Side-chain chemistry of a minibinder against a RelE/ParE family toxin

This site on a type II toxin-antitoxin system RelE/ParE family toxin from Thermaceae mixes tryptophans and aliphatic side chains with charges of both signs, spread over helix, strand and loop. A binder has to cover nonpolar surface without stranding the neighboring polar groups away from water. The binder here has 64 residues and two helices. All structures and effects on binding are computed predictions, not measurements.

Target sequence: MAANYQVLLYEDAKGRSQIKSWLEELKQTNPSLYAKARWMLKELLPTIGPDLKEPWAKHIEGPVWELRHRSGIRIYYWRQEKTVFVAAAGEVKQRDKADRELIDYALRAYTELNSED

Starting binder: SKELQRNEENLQDDLEYYFVELKELDAKYGKGSRPYIRLKKVYDKTLAKFAVAFFAVEAAVAAQ

Computed backbone of the complex, before any changes:
């Protein structure tokens, strides 16, 4: 089955990106988890897309969803266009509580990318 | 159902493993090599099964 959706990694206007920085850190500190996160972004989300529901994805707040993995990986994303998702933030959690700071980061990223002019 | 969810999770675990292995085979032998092509066929079939398993779980939940 071919991927039906594109997944982009968010960068702010100055080129800063929590998701990209987090992935690079994970690659260095835990390559096994890095491989899982990459699979989630490159295969899972692009293949299943908006049909992802619990336990693989959970709606969090506004446009923001959380992509979930049994290892504790959490990735915060939204649907930007019919066939396009943007992933803005990621973390490895040891409990099932969403990180308020990362949710807020994703909400601000969404607003920035979709701001009125 | 728990049995359907377990099957889906098993397929996901297989896909994650194959994904890493495909990257290693590509780096070592290239995407045109026989070992890569063989595993890619297994991966693609497994991905199709995973998509079916995903929608089977969704349908079972909707029927409850």
């Amino acid at each position: 089955m071919a991927a039906n959706y594109q997944v982009l990694l968010y960068e702010d206007a100055k080129g800063r990106s929590q998701i990209k920085s987090w992935l690079e850190e994970l690659k260095q500190t835990n390559p096994s988890l890095y491989a899982k996160a990459r699979w989630m972004l490159k295969e899972l989300l692009p293949t299943i897309g908006p049909d992802l529901k619990e336990p693989w994805a959970k709606h969090i707040e506004g446009p923001v969803w959380e992509l979930r993995h049994r290892s504790g990986i959490r990735i915060y994303y939204w649907r930007q266009e019919k066939t396009v998702f943007v992933a803005a933030a990621g973390e490895v959690k040891q409990r099932d509580k969403a990180d308020r700071e990362l949710i807020d980061y994703a909400l601000r990223a969404y607003t920035e990318l979709n701001s009125e002019d | 159902s728990k049995e359907l969810q377990r099957n889906e999770e098993n397929l996901q675990d297989d896909l994650e493993y194959y994904f890493v292995e495909l990257k290693e085979l590509d780096a070592k032998y290239g995407k045109g090599s026989r070992p890569y092509i063989r595993l890619k066929k297994v991966y693609d079939k497994t991905l199709a099964k995973f998509a079916v398993a995903f929608f089977a779980v969704e349908a079972a939940v909707a029927a409850q």

Each mutant is compared with the baseline, the best design up to that point. Mutations always refer to the binder.

The first mutant, E16Y/V20M/Y43E, alters both helices of the starting design, which has no reliable placement on the target and so no contacts to describe. In silico, these mutations should lower affinity. The mutant cannot be placed reliably either, leaving no structural explanation, and the starting design remains the baseline.

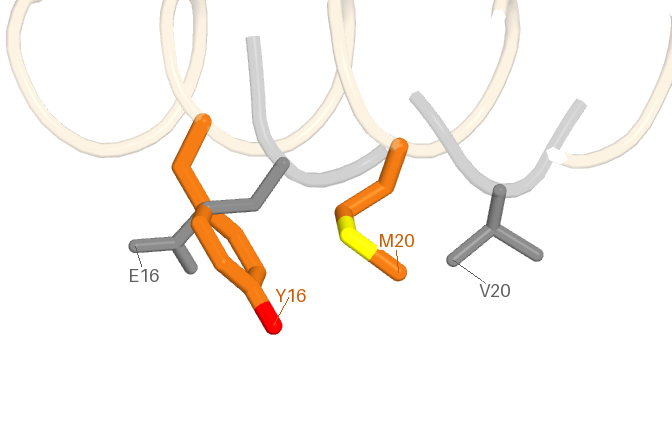
E16Y and V20M, with the old binder laid onto the new pose; close-ups show old side chains in gray, new ones in orange and target residues in blue, though none is near enough here. In every panel, a dashed line is a polar contact in that particular model; only those that persist from model to model count as bonds in the text.

L47F exchanges a helix 2 leucine, whose contacts are likewise unknown, for an aromatic ring. The substitution is predicted to enhance affinity greatly. The binder now takes a defined position, with F47 against target T47. The broader side chain plausibly covers surface that leucine cannot, and L47F enters the baseline.

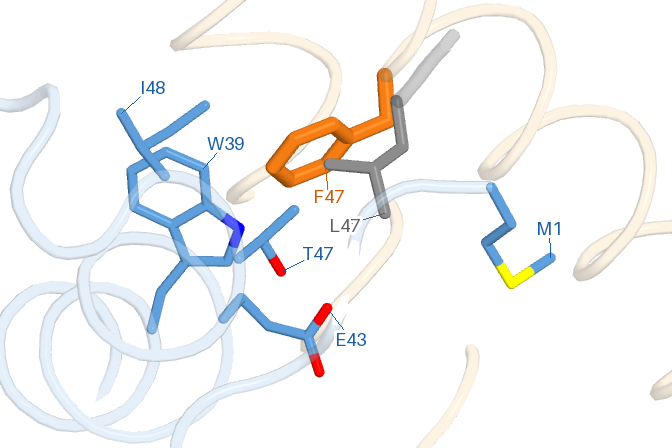
L47F with target M1, W39, E43, T47 and I48.

E58Q removes the charge from a helix 2 glutamate that rests on target K53. Checked in silico, it looks like a major upgrade. Q58 hydrogen bonds to the backbone of target D51 and K53 and lies against K53 and W56. Binder F54 shifts from target I48 to L44, while binder F55 and V61 pick up target I48 and P55, respectively. The likely reason is that an amide can donate hydrogen bonds to backbone carbonyls, which a carboxylate cannot. E58Q is kept.

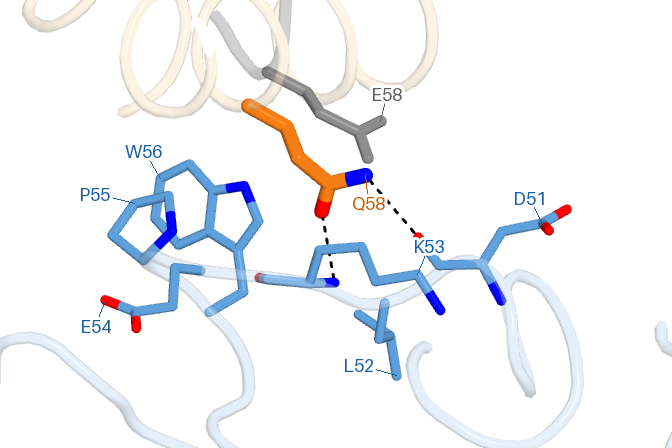
E58Q with the target loop from D51 to W56.

Y43R replaces a helix 2 tyrosine that hydrogen bonds to target W39 and E43 and leans on the latter. It would seem that this leaves predicted affinity lower. The arginine forms a salt bridge with target E43, but the bond to W39 goes, as does some packing farther along the binder helix. A flexible ion pair apparently cannot replace the rigid phenol, so tyrosine stays.

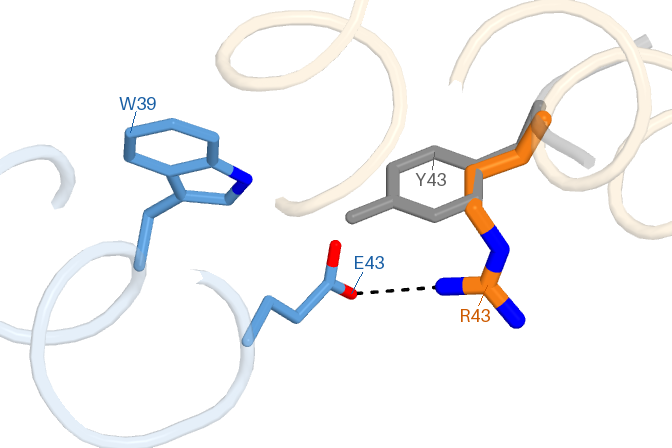
Y43R with target W39 and E43.

E8N/F19Y/F47Y spans both helices. On helix 1, E8 touches target W56 and F19 lies among target R38, W39, K42 and E43; on helix 2, F47 meets target M1 and T47. The way I see it, the set is a large loss for predicted binding. N8 still touches W56, Y19 loses K42, and Y47 hydrogen bonds to target T47 and the E43 backbone. Burying the added hydroxyls may cost more than those bonds repay, but no mutation is isolated, and none is kept.

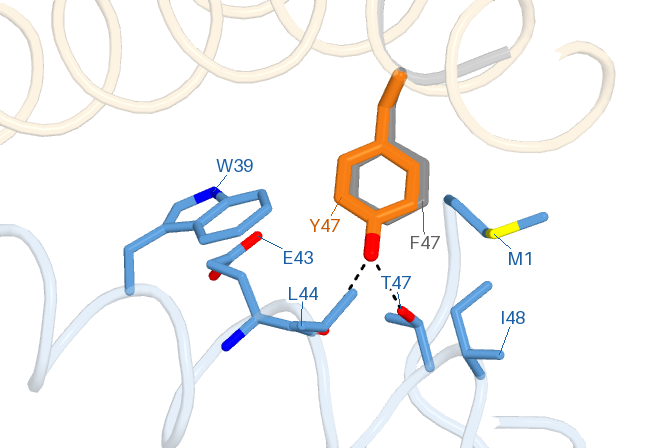
F47Y with target M1, W39, E43, L44, T47 and I48.

F54V shrinks a helix 2 residue that contacts target L44, L52 and W56 and makes a backbone hydrogen bond with W56. In silico, it should not appreciably alter affinity. Valine retains only the packing against W56, while binder F47 gains target E43 and binder Q58 gains target L52. These gains may offset the missing ring. The baseline is unchanged.

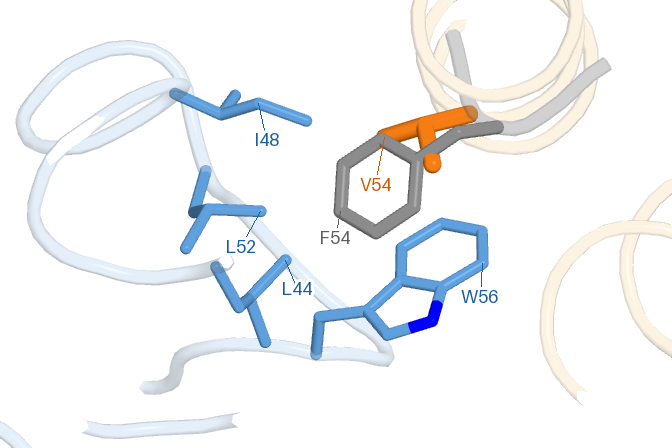
F54V with target L44, I48, L52 and W56.

E9N shortens and neutralizes a helix 1 residue lying against target R70. The substitution reduces modelled affinity and is set aside. N9 adds hydrogen bonds to R70, yet helix 2 loses contacts with target L44, I48 and P55. The cost may lie in how the whole binder sits, since the local contacts do not explain it.

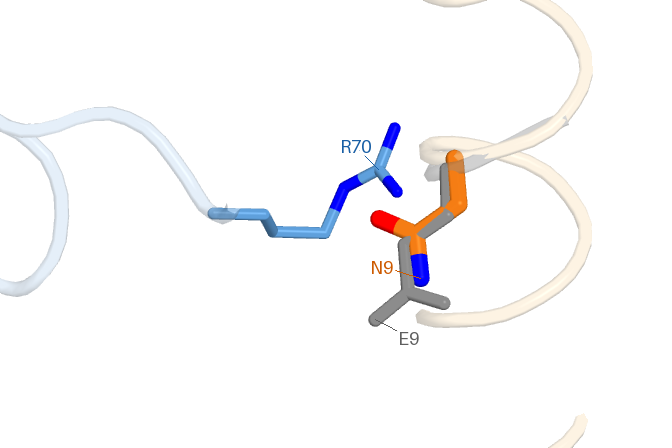
E9N with target R70.

K23D reverses a helix 1 charge that has no consistent partner on the target. Checked in silico, it looks like a wash. D23 does form a salt bridge with target R38, but water probably competes well for so peripheral a pair. The baseline keeps lysine.

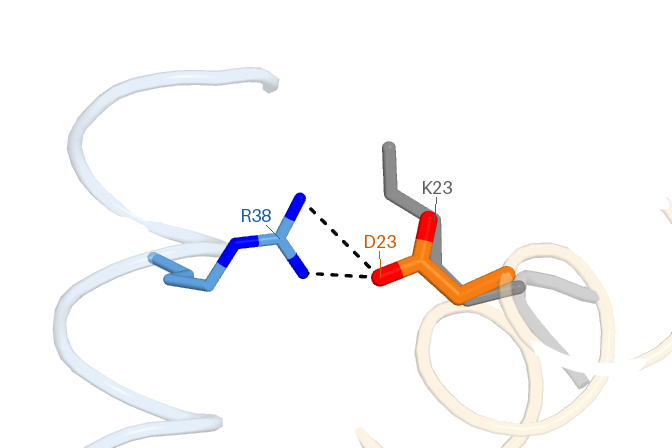
K23D with target R38.

E9D/F19Q/F47D shortens the acid beside target R70 and puts polar groups in place of the rings that cover target R38, W39, K42 and E43 (binder F19) and target M1 and T47 (binder F47). It would seem that expected affinity ends up far lower. The binder no longer has a dependable placement. Loss of nonpolar packing is a reasonable guess, though the mutations cannot be separated, and all are dropped.

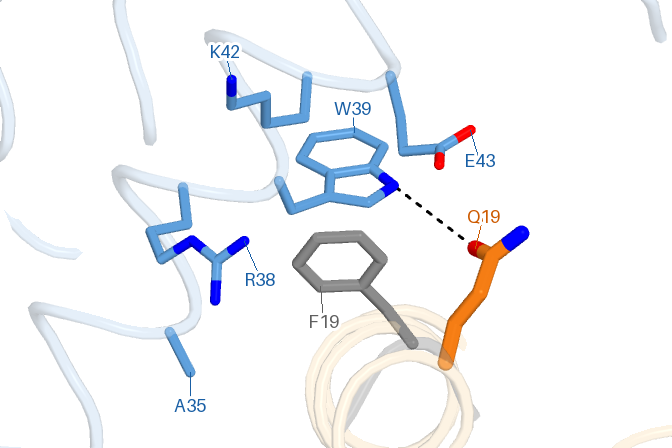
F19Q with target A35, R38, W39, K42 and E43.

E16K/F55I/V61Y changes both ends of the interface. Binder E16 forms a salt bridge with target K36, hydrogen bonds to H69 and rests on W39 and H69. On helix 2, F55 meets target I48 and D51, and V61 meets target E54 and P55. As I see it, this is a heavy loss for computed binding. No trustworthy pose remains. Repulsion between the new lysine and target K36 could contribute, as could either helix 2 change. The baseline stands.

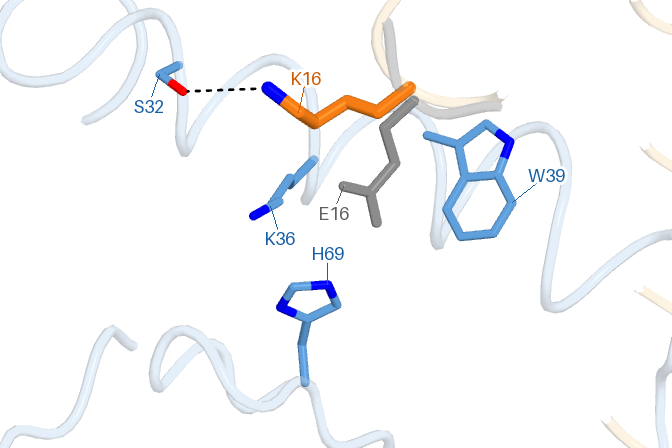
E16K with target S32, K36, W39 and H69.

E8A/E9N/F54V combines two earlier mutations with an alanine at position 8. In the baseline, E8 touches target W56, E9 touches R70, and F54 touches L44, L52 and W56. In silico, the combination should raise affinity. A8 and N9 keep those partners, and V54 sits on target I48 and W56. Binder Q12 gains a hydrogen bond to W56, and binder F47 adds target E43 and I48. Alone, E9N is unfavorable and F54V neutral, so context evidently matters. Smaller neighbors may let the binder settle around target W56, but E8A is never tested alone. All three join the baseline.

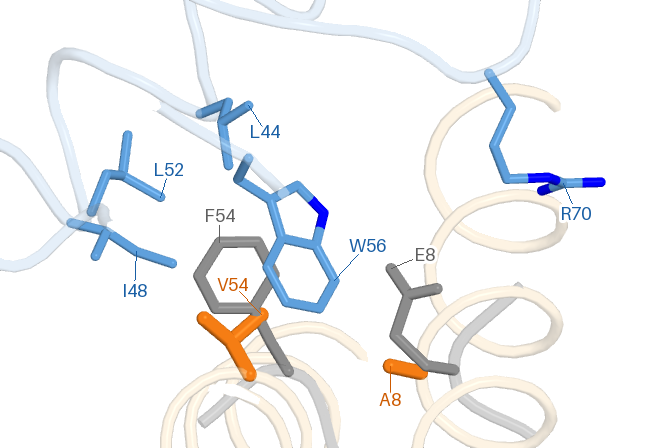
F54V and E8A with target L44, I48, L52, W56 and R70.

A8S/Y43Q/F50V alters the alanine against target W56, the tyrosine bonded to target W39 and E43, and a helix 2 phenylalanine that spans target W39, L44 and W56. The substitutions are predicted to reduce affinity sharply. The complex becomes too uncertain to read contacts from. Removing two central rings probably hollows out the interface, although each mutation's share is unknown. None is carried forward.

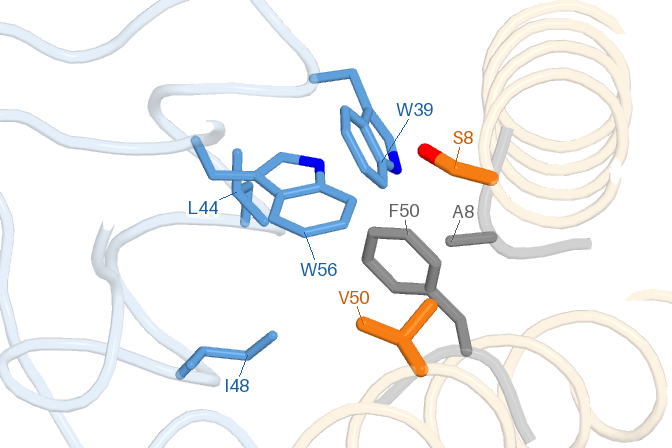
F50V and A8S, with the mutant laid onto the earlier design's pose, beside target W39, L44, I48 and W56.

E16Y, now on its own, replaces the glutamate that engages target K36, W39 and H69. Checked in silico, it looks like a severe downgrade. The tyrosine hydrogen bonds to target S32 and lies on A35 and K36, but the salt bridge and the bond to H69 disappear, along with the bond from binder Q12 to target W56. This spot appears to need a carboxylate, which also fits the earlier mutants carrying tyrosine or lysine here. E16 stays.

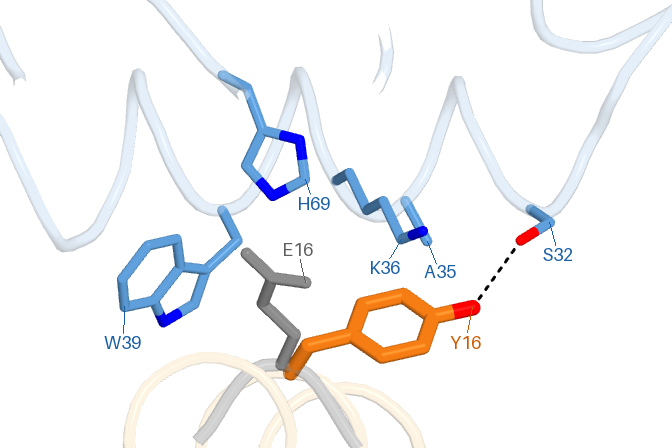
E16Y with target S32, A35, K36, W39 and H69.

L15A/D44R/Q58N trims a helix 1 leucine on target W39, reverses a helix 2 charge that grazes target M1, and shortens the amide bonded to the backbone of target D51 and K53. It would seem that predicted affinity stays about where it was. A15 only brushes W39, R44 still grazes M1, and N58 keeps the bond to D51. The retained amide may suffice, perhaps helped by binder Q5 reaching target P55 and binder F47 reaching W39. The baseline does not change.

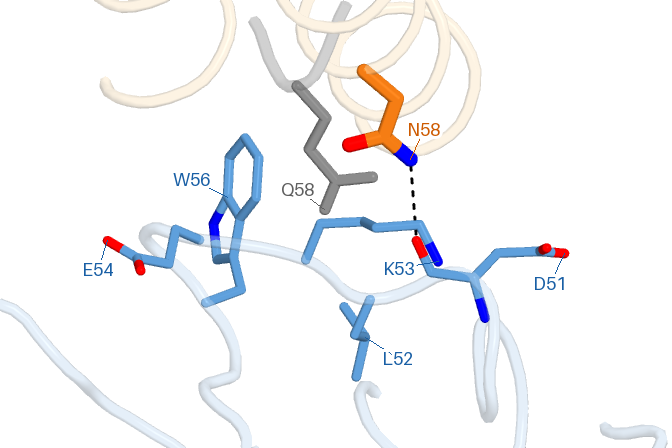
Q58N with target D51, L52, K53, E54 and W56.

Q5M/L15A/E24K lies wholly on helix 1, where Q5 skims target P55 and W56, L15 rests on target W39, and E24 has no lasting contact. To my eye, it is a non-event for modelled binding. M5 settles onto P55 and W56, A15 still meets W39, and K24 finds no partner. Helix 2 gains some packing and loses some, so the changes may simply balance. They are not adopted.

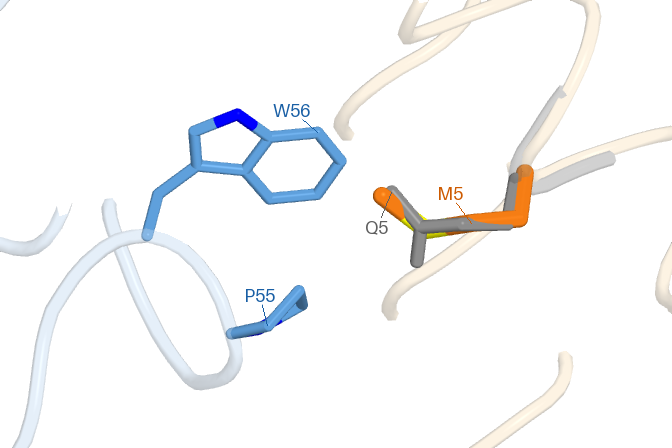
Q5M with target P55 and W56.

K2E/K23E/D44K reverses three charges. Binder K2 has no regular partner, K23 in this baseline sits near the like charge of target R38, and D44 just reaches target M1. The substitutions are roughly neutral for predicted affinity. E23 pairs with R38, while E2 and K44 make no persistent contact. As with K23D, a salt bridge at this edge seems worth little, and the baseline holds.

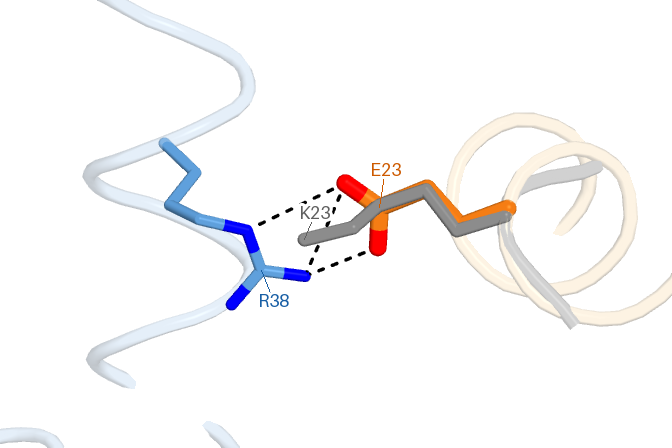
K23E with target R38.

The best design overall carries E8A/E9N/L47F/F54V/E58Q. It has a confidently modelled interface and is predicted to bind far better than the start.

Its sequence: SKELQRNANNLQDDLEYYFVELKELDAKYGKGSRPYIRLKKVYDKTFAKFAVAVFAVQAAVAAQ

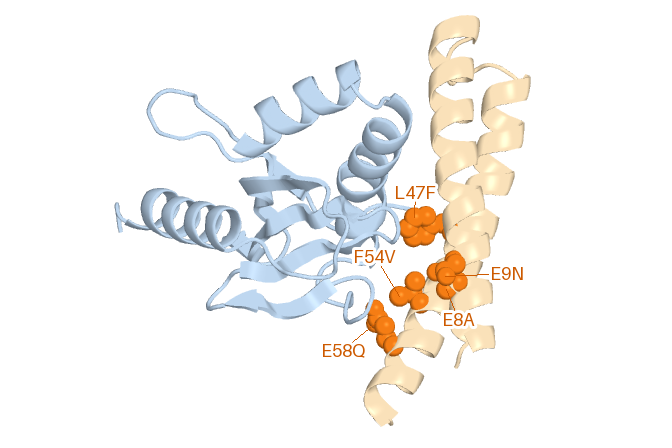
The whole final complex, with the target in pale blue, the binder in pale orange and side chains that differ from the start as orange spheres.

The predictions favor a binder with aromatic rings along the target helix that runs through W39 and I48. Phenylalanine at binder position 47 and tyrosine at 43 are each supported by a single mutation. Binder F19 and F50 also look important, although they are changed only alongside other residues. Around these rings, the preferred polar groups are a glutamate at 16, facing target K36 and H69, and an amide at 58, facing the target loop backbone. Binder Q12 and D13 pair with target W56 and R70, respectively, and binder V57 rests on target P55 and W56, but these positions are never varied.

Near target W56, the predictions favor alanine at binder position 8 and valine at 54, taken as a set with asparagine at 9. They give little reward for charge reversals at the rim, even those that form a salt bridge with target R38. They argue against an acid at binder position 58, arginine at 43, giving up the carboxylate at 16, and combinations that shrink the central rings or make them more polar.